# Editing a minibinder against a tetratricopeptide repeat-containing protein

A tyrosine on one of the target's helices is the landmark of this site, with a small alanine one turn away and acidic residues nearby. The target is a tetratricopeptide repeat-containing protein, and the binder is a helical miniprotein of 75 residues. All structures and binding effects here come from computation, not measurement.

Target sequence: MIMDNFIKSLDSDHPPSPISIYLQALWYDAKGNWEQAHQLVQDIETAEGSLIHAYLHRKEGDIANAGYWYRRAGKLLPEISLKQEWENIVKAFLL

Starting binder: MTKFEQLAQAVREAIDEALRTDDAELVRRLVREMRRIGAEAKRSPELTAAEKTTVDALIIQLYEVAPARHGIPPP

Structure prediction before any mutation:
């Protein structure tokens, strides 16, 4: 799936299927359903899950919580915009 | 006590308790409270930027203690 098709899928009521749980979380986040996105990743222990978890807390403004999850992902707190981070994460998972 | 002192003291007490206790459920409640305290500090006009940074730094300390000692990550 390419980025333009993933973005276009946001016009639908359901995420594309099949896609990874990571892409599902990023899809729900972009739909404005932060709670569903958080629920999908909150118990995931991988670096990938931790990165999305961190992004969600940065988006909501809980920088202390975000910092914990960025460290679990092996990353520093980003200085790029939330929009650019979302796009970078989606691109990484679509490859 | 100022608003800053109230919030900072609450976080320091949570850190001390997380270091002392064997009660994982108590620590889970303390960790959940940090979202409320952080939000209150962020929105409060009574705290300076430096004071808000200090409250965040204290919350970060609890977020290091709780996973390390009790296996309880931030939510």
């Amino acid at each position: 799936m390419i980025m333009d098709n993933f973005i276009k899928s946001l016009d639908s009521d359901h995420p594309p299927s099949p896609i990874s749980i990571y892409l599902q979380a990023l899809w729900y986040d972009a739909k404005g359903n932060w709670e569903q996105a958080h629920q999908l990743v909150q118990d995931i222990e991988t670096a990938e899950g931790s990165l999305i978890h961190a992004y969600l807390h940065r988006k909501e403004g809980d920088i202390a919580n975000a910092g914990y999850w960025y460290r679990r992902a092996g990353k520093l707190l980003p200085e790029i915009s939330l929009k650019q981070e979302w796009e970078n994460i989606v691109k990484a998972f679509l490859l | 006590m100022t608003k800053f002192e109230q919030l900072a003291q609450a976080v320091r007490e949570a850190i001390d308790e997380a270091l002392r206790t064997d009660d994982a459920e108590l620590v889970r409640r303390l960790v959940r409270e940090m979202r409320r305290i952080g939000a209150e500090a962020k929105r409060s006009p009574e705290l300076t930027a430096a004071e808000k940074t200090t409250v965040d730094a204290l919350i970060i300390q609890l977020y290091e203690v709780a996973p390390a000692r009790h296996g309880i990550p931030p939510p």

The binder's third helix lies against the target's A64, N65 and Y68 (the landmark tyrosine). Its second helix faces the target's E60 and D62, and its proline-rich tail runs past Y68 and W69. Edits always name binder residues, and each design is compared with the current lead, initially the starting binder.

## K42R

Binder K42, on the second helix, only grazes the target's E60 and G61. Is K42R likely to reinforce the interaction?

Yes, the predicted gain is large, and this becomes the current lead. The arginine hydrogen-bonds to the target's G61 backbone and rests against G61 and D62, although binder R35 loses its salt bridge to D62. Its broad guanidinium group may reach this loop more readily than lysine does.

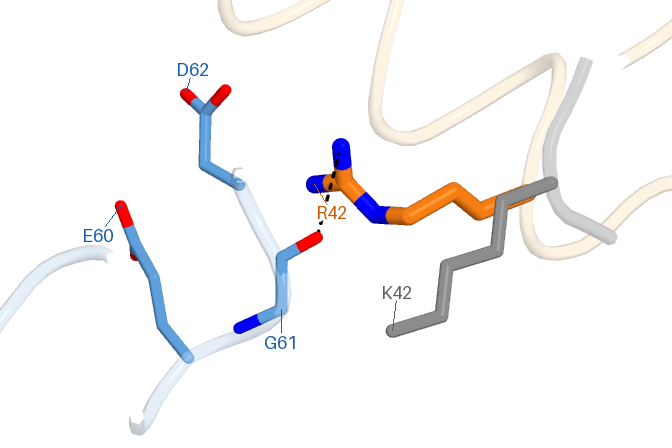
K42R beside the target's E60, G61 and D62, with the old side chain gray, the new one orange and target residues blue, as in all close-ups. Dashes in these pictures mark polar contacts in a single prediction; the text counts only contacts that most of the models share.

## I60K/P75Q

Binder I60, on the third helix, touches the target's A64, while the backbone of the terminal P75 hydrogen-bonds to the target's H57 and N65. Would I60K/P75Q lose grip?

No, its modelled grip tightens, and both edits join the current lead. Lysine still touches A64, and glutamine keeps the same backbone bonds. The contacts do not explain the gain, and neither edit can be credited alone.

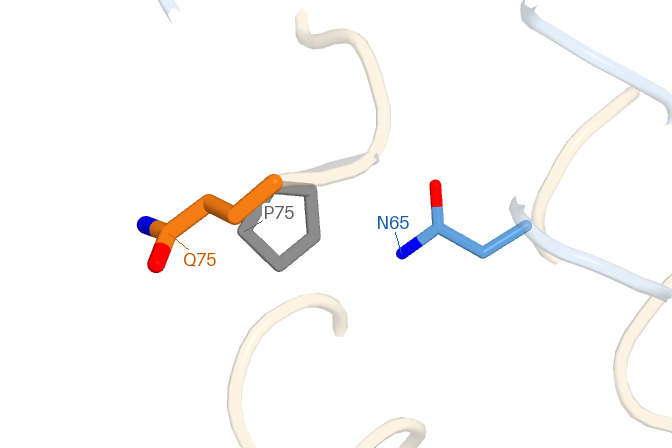
P75Q with the target's N65.

## P74G/Q75Y

In the binder's tail, P74 leans on the target's Y68 and Q75 makes those backbone bonds. Is any binding penalty predicted for P74G/Q75Y?

Yes, a large one, and the binder can no longer be placed reliably. Glycine may slacken the tail and remove a surface that suits Y68, or tyrosine may crowd its end.

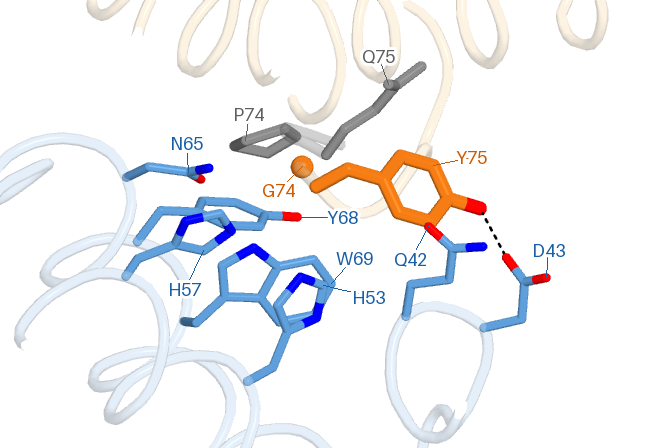
P74G/Q75Y amid the target's Q42, H53, H57, N65, Y68 and W69.

## D56Y

Binder D56, on the third helix, touches the target's A64 and hydrogen-bonds to its backbone, but sits near the similarly charged D62. Does D56Y weaken or strengthen the predicted grip?

It weakens it greatly, leaving no trustworthy pose. Any relief from charge repulsion is probably outweighed by forcing a bulky ring into a close fit.

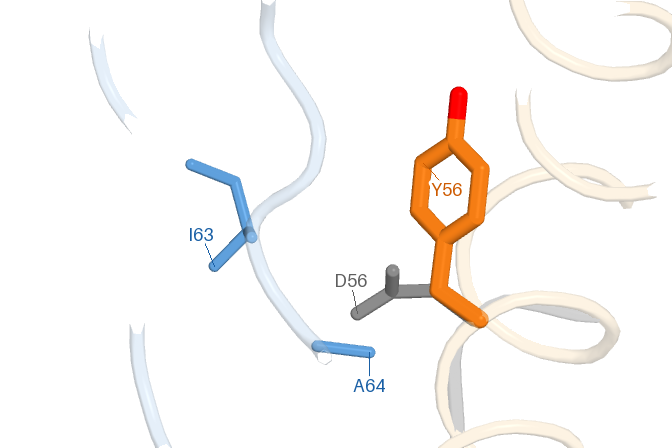
D56Y, laid onto the earlier design's pose, by the target's I63 and A64.

## P67S

Binder P67, on the third helix, rests against the target's Y68. Would ordering P67S give a better binder than the current lead?

No, a much worse one is predicted. Serine finds no lasting partner, binder I59 leaves the target's A64, and binder E64 loses its salt bridge to the target's R71. New contacts form, from binder Y63 to the target's D62 and binder P74 to the target's N65, suggesting that the helix shifts unfavorably in this background.

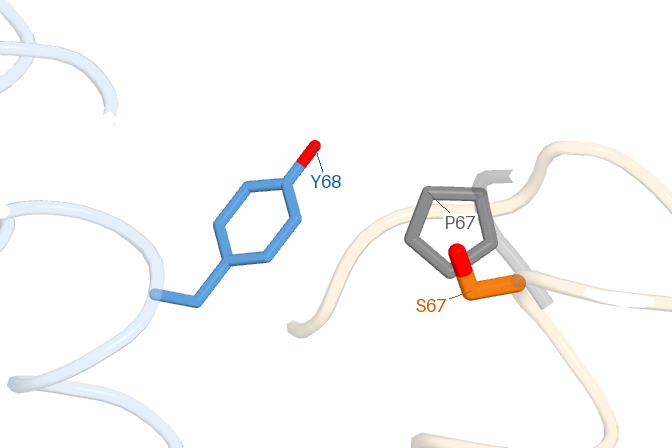
P67S beside the target's Y68.

## Y63F

Binder Y63 lies against the target's A64 and N65. What affinity change is expected for Y63F?

A large decrease, with no dependable pose. Only the hydroxyl is removed, so it probably matters, though the current lead's contacts do not show why.

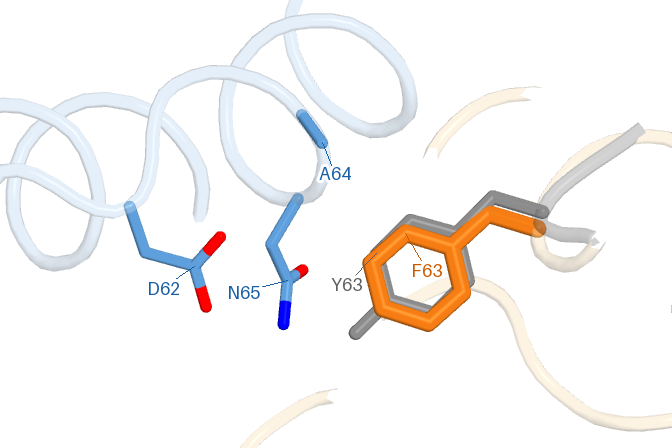
Y63F, laid onto the earlier design's pose, near the target's D62, A64 and N65.

## E64D/Q75E

Binder E64 forms a salt bridge with the target's R71, and binder Q75 bonds through its backbone to the target's H57 and N65. Is E64D/Q75E likely to reinforce the interaction?

No, it is likely left as is, and the current lead stays. Aspartate keeps the salt bridge, and the terminal backbone now bonds to the target's H38 and H57. Retaining the charge and a backbone anchor seems sufficient.

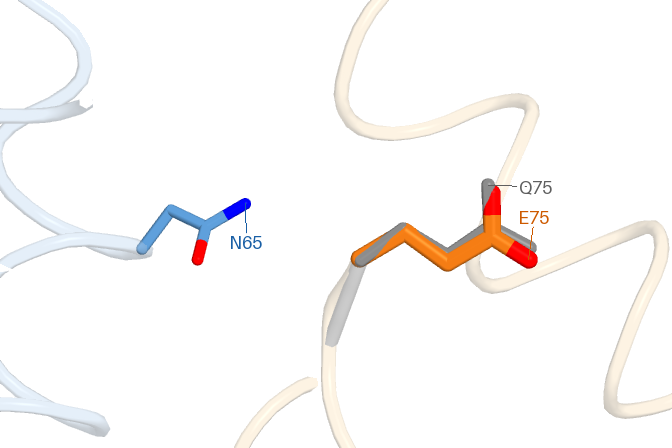
Q75E with the target's N65.

## K60I/P67S

Binder K60 touches the target's A64, and binder P67 the target's Y68. Would K60I/P67S lose grip?

No, its predicted grip tightens, making this the current lead. Isoleucine spreads across the target's A64, G67 and R71, and serine both touches and hydrogen-bonds to Y68. Binder Y63 and E64 also reach Y68, and binder R35 regains the target's D62, while binder R42 stops resting against G61 and D62.

This design differs from the P67S design only at position 60, so isoleucine makes the difference when serine is present. Its branched, nonpolar side chain probably seats the helix so that serine can meet Y68.

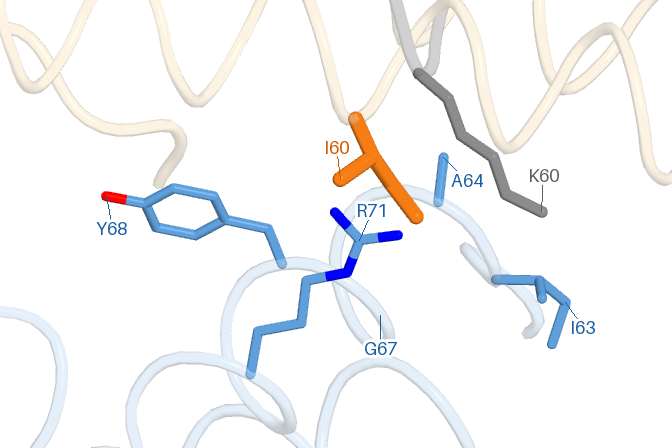
K60I among the target's I63, A64, G67, Y68 and R71.

## R35E/Q75H

Binder R35 forms salt bridges with the target's E60 and D62, and the binder's Q75 backbone now bonds to the target's H38, H53 and H57. Is any binding penalty predicted for R35E/Q75H?

Yes, a clear one. Glutamate puts negative charge beside D62, and the terminal backbone switches to H57 and N65. Charge reversal is the likelier cause, though the pair does not isolate it.

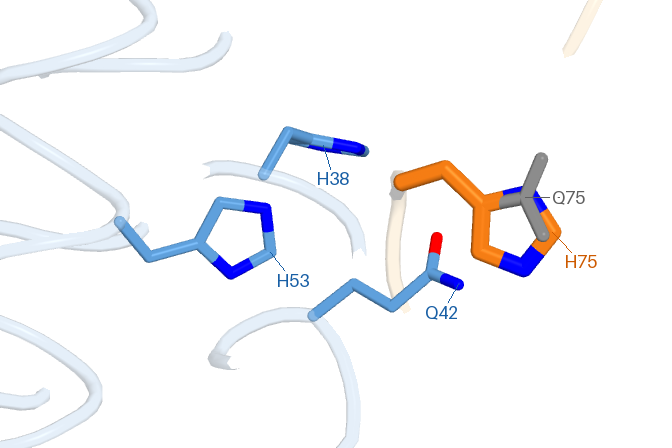
Q75H near the target's H38, Q42 and H53.

## R42Q

Binder R42 hydrogen-bonds to the target's G61 backbone. Does R42Q weaken or strengthen the predicted grip?

Neither, it is essentially unchanged, and arginine stays. Glutamine makes no persistent contact, so the bond to G61 appears dispensable in the current lead, despite arginine's earlier benefit.

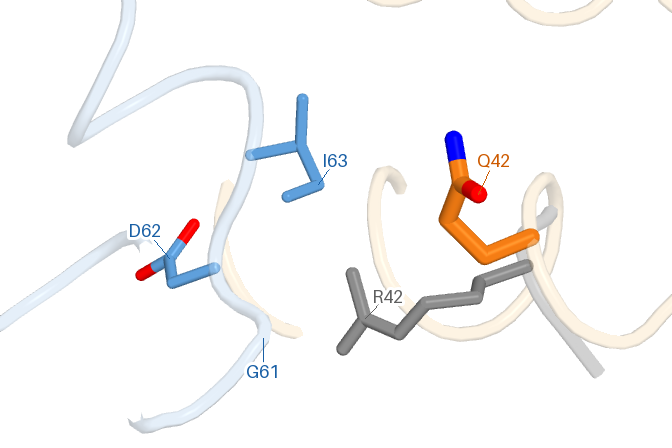
R42Q by the target's G61, D62 and I63.

## I60E/S67R

Binder I60 covers the target's A64, G67 and R71, and binder S67 hydrogen-bonds to the target's Y68. Would ordering I60E/S67R give a better binder?

No, it is predicted to be far worse. Glutamate retains only A64, and arginine touches Y68 without the hydrogen bond. Binder D56 and I59 leave A64, and binder R35 loses its bridge to D62. Binder R35 and R42 gain other contacts, but the charged replacements seem to unseat the third helix.

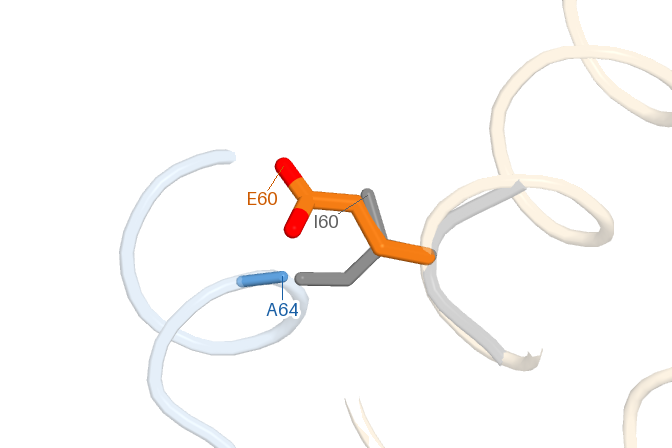
I60E by the target's A64, with the old binder laid onto the new pose.

## Y63Q

Binder Y63 now touches the target's A64, N65 and Y68. What affinity change is expected for Y63Q?

A steep decrease, with no credible placement. Glutamine can form hydrogen bonds but probably cannot replace the ring's broad surface.

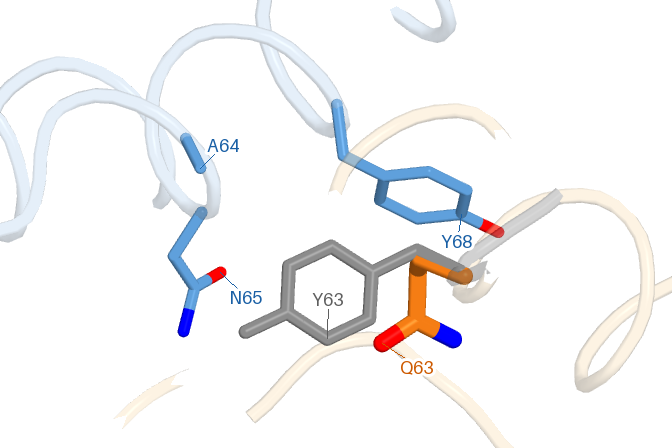
Y63Q, laid onto the earlier design's pose, near the target's A64, N65 and Y68.

## S67N/Q75R

Binder S67 bonds to the target's Y68, and the binder's Q75 backbone to the target's H38, H53 and H57. Is S67N/Q75R likely to reinforce the interaction?

No, it is likely about the same, so neither edit is kept. Asparagine preserves the hydrogen bond to Y68, while arginine keeps the backbone bonds and adds a bond to the target's Q42. An extra hydrogen bond need not help, perhaps because water competes for it.

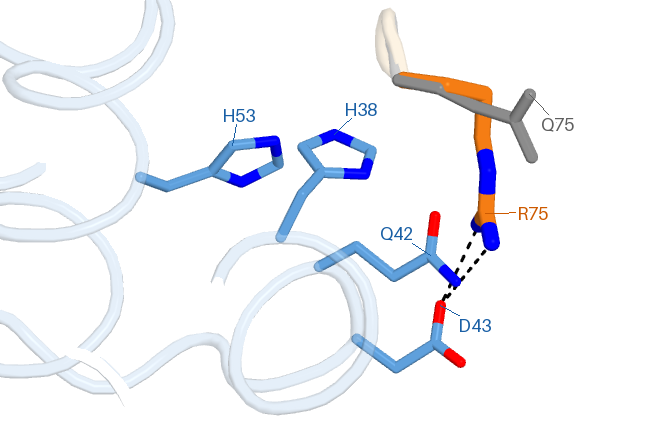
Q75R near the target's H38, Q42, D43 and H53.

## I60A/Q75P

Binder I60 spans the target's A64, G67 and R71, and binder Q75 anchors the tail at the target's histidines. Would I60A/Q75P lose grip?

Yes, its modelled grip loosens sharply. Alanine hardly reaches A64, and proline's backbone bonds to H57 and N65. Binder R35, D56 and Y63 lose contact with the target's D62, A64 and Y68 respectively, while binder R42 and P74 gain contacts. Alanine probably leaves a gap, though proline may share the blame.

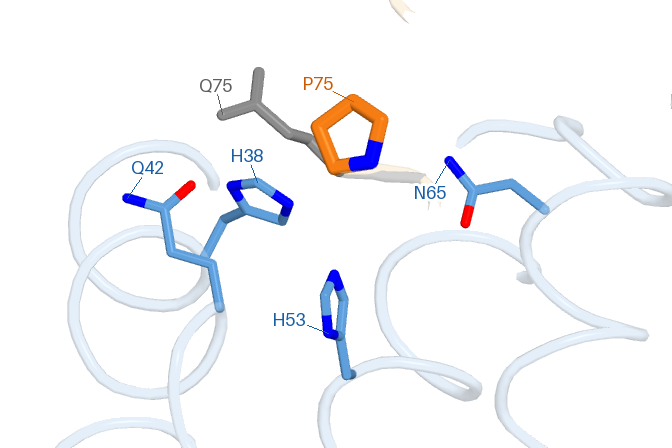
Q75P near the target's H38, Q42, H53 and N65.

## R42H

Binder R42 reaches the backbone of the target's G61. Is any binding penalty predicted for R42H?

None, and no bonus either, so the current lead stands. Histidine rests against the target's I63 instead, again suggesting a tolerant position.

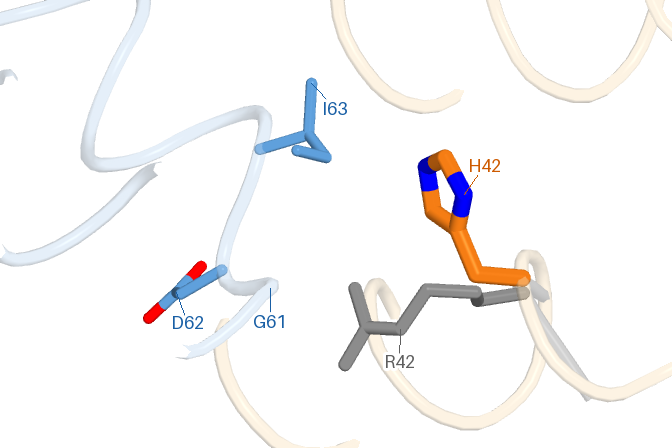
R42H by the target's G61, D62 and I63.

## S67Y/P74R

Binder S67 bonds to the target's Y68, and binder P74 nestles against the target's N65 and Y68. Does S67Y/P74R weaken or strengthen the predicted grip?

It weakens it severely, and no convincing pose emerges. Either larger side chain could crowd Y68, and losing proline may loosen the tail.

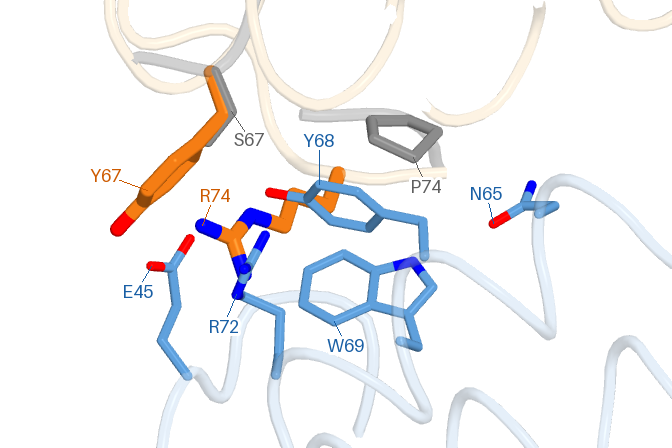
S67Y/P74R, laid onto the earlier design's pose, near the target's N65, Y68, W69 and R72.

## R42Y/P74Y

Binder R42 bonds to the target's G61, and binder P74 touches the target's N65 and Y68. Would ordering R42Y/P74Y give a better binder?

No, a far worse one is predicted, without a reliable pose. Position 42 has tolerated other changes, so suspicion falls on losing P74, although that edit is never tested alone.

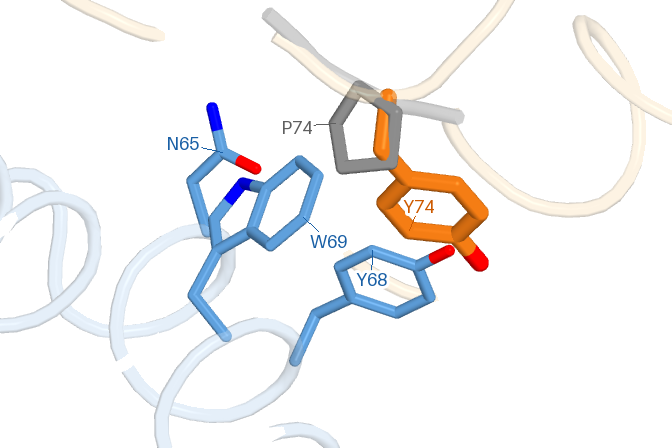
P74Y near the target's N65, Y68 and W69.

## Y63K

Binder Y63 sits against the target's A64, N65 and Y68. What affinity change is expected for Y63K?

A large decrease, and the binder's position becomes uncertain. Together with the phenylalanine and glutamine results, this suggests that both ring and hydroxyl matter.

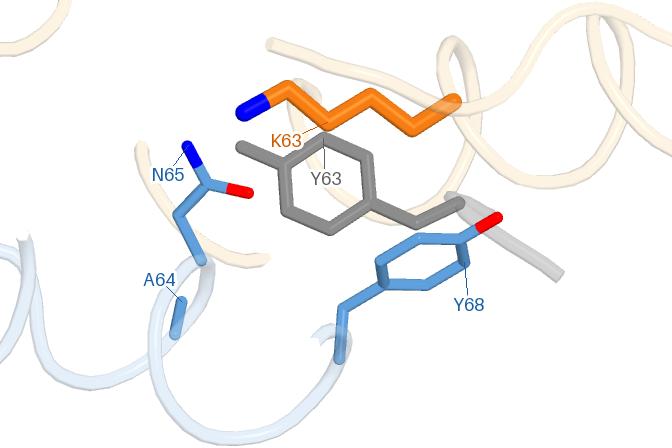
Y63K, laid onto the earlier design's pose, near the target's A64, N65 and Y68.

## The resulting design

The best design overall comes from K60I/P67S and differs from the start by K42R/P67S/P75Q. It is predicted to bind far better than the start, with a confidently modelled interface.

Final binder: MTKFEQLAQAVREAIDEALRTDDAELVRRLVREMRRIGAEARRSPELTAAEKTTVDALIIQLYEVASARHGIPPQ

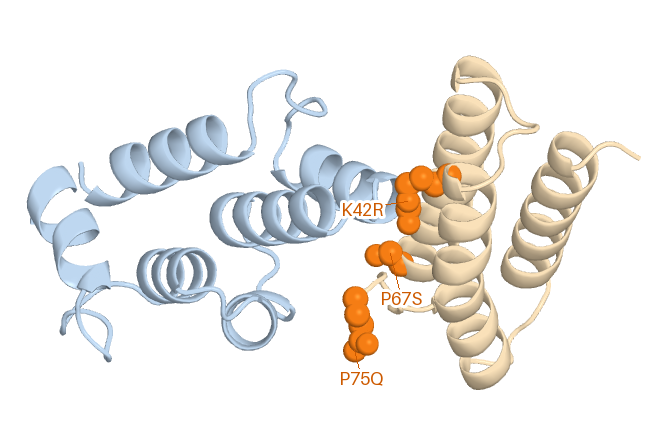
The whole final complex, with the target pale blue, the binder pale orange and side chains that differ from the start as orange spheres.

## What this target wants

The predictions favor a binder helix fitted closely over the target's A64 and Y68. On the binder, that means tyrosine at 63, a compact aspartate at 56, I59 against A64, and isoleucine at 60 paired with a small hydrogen-bonding residue, serine or asparagine, at 67. They also favor keeping complementary charges: binder R35 facing the target's E60 and D62, and an acid at binder 64 facing the target's R71.

In the tail, the favored designs keep P73 and P74 against the target's Y68. Binder position 75 bonds mainly through its backbone and accepts several side chains. At binder 42, arginine beats lysine, while glutamine and histidine do about as well as arginine in the final background.

The predictions argue against replacing binder Y63, putting tyrosine at 56, or combining S67 with K60. On the less certain evidence of paired edits, they also disfavor an acid at 35, alanine or glutamate at 60, bulky residues at 67, and any loss of P74.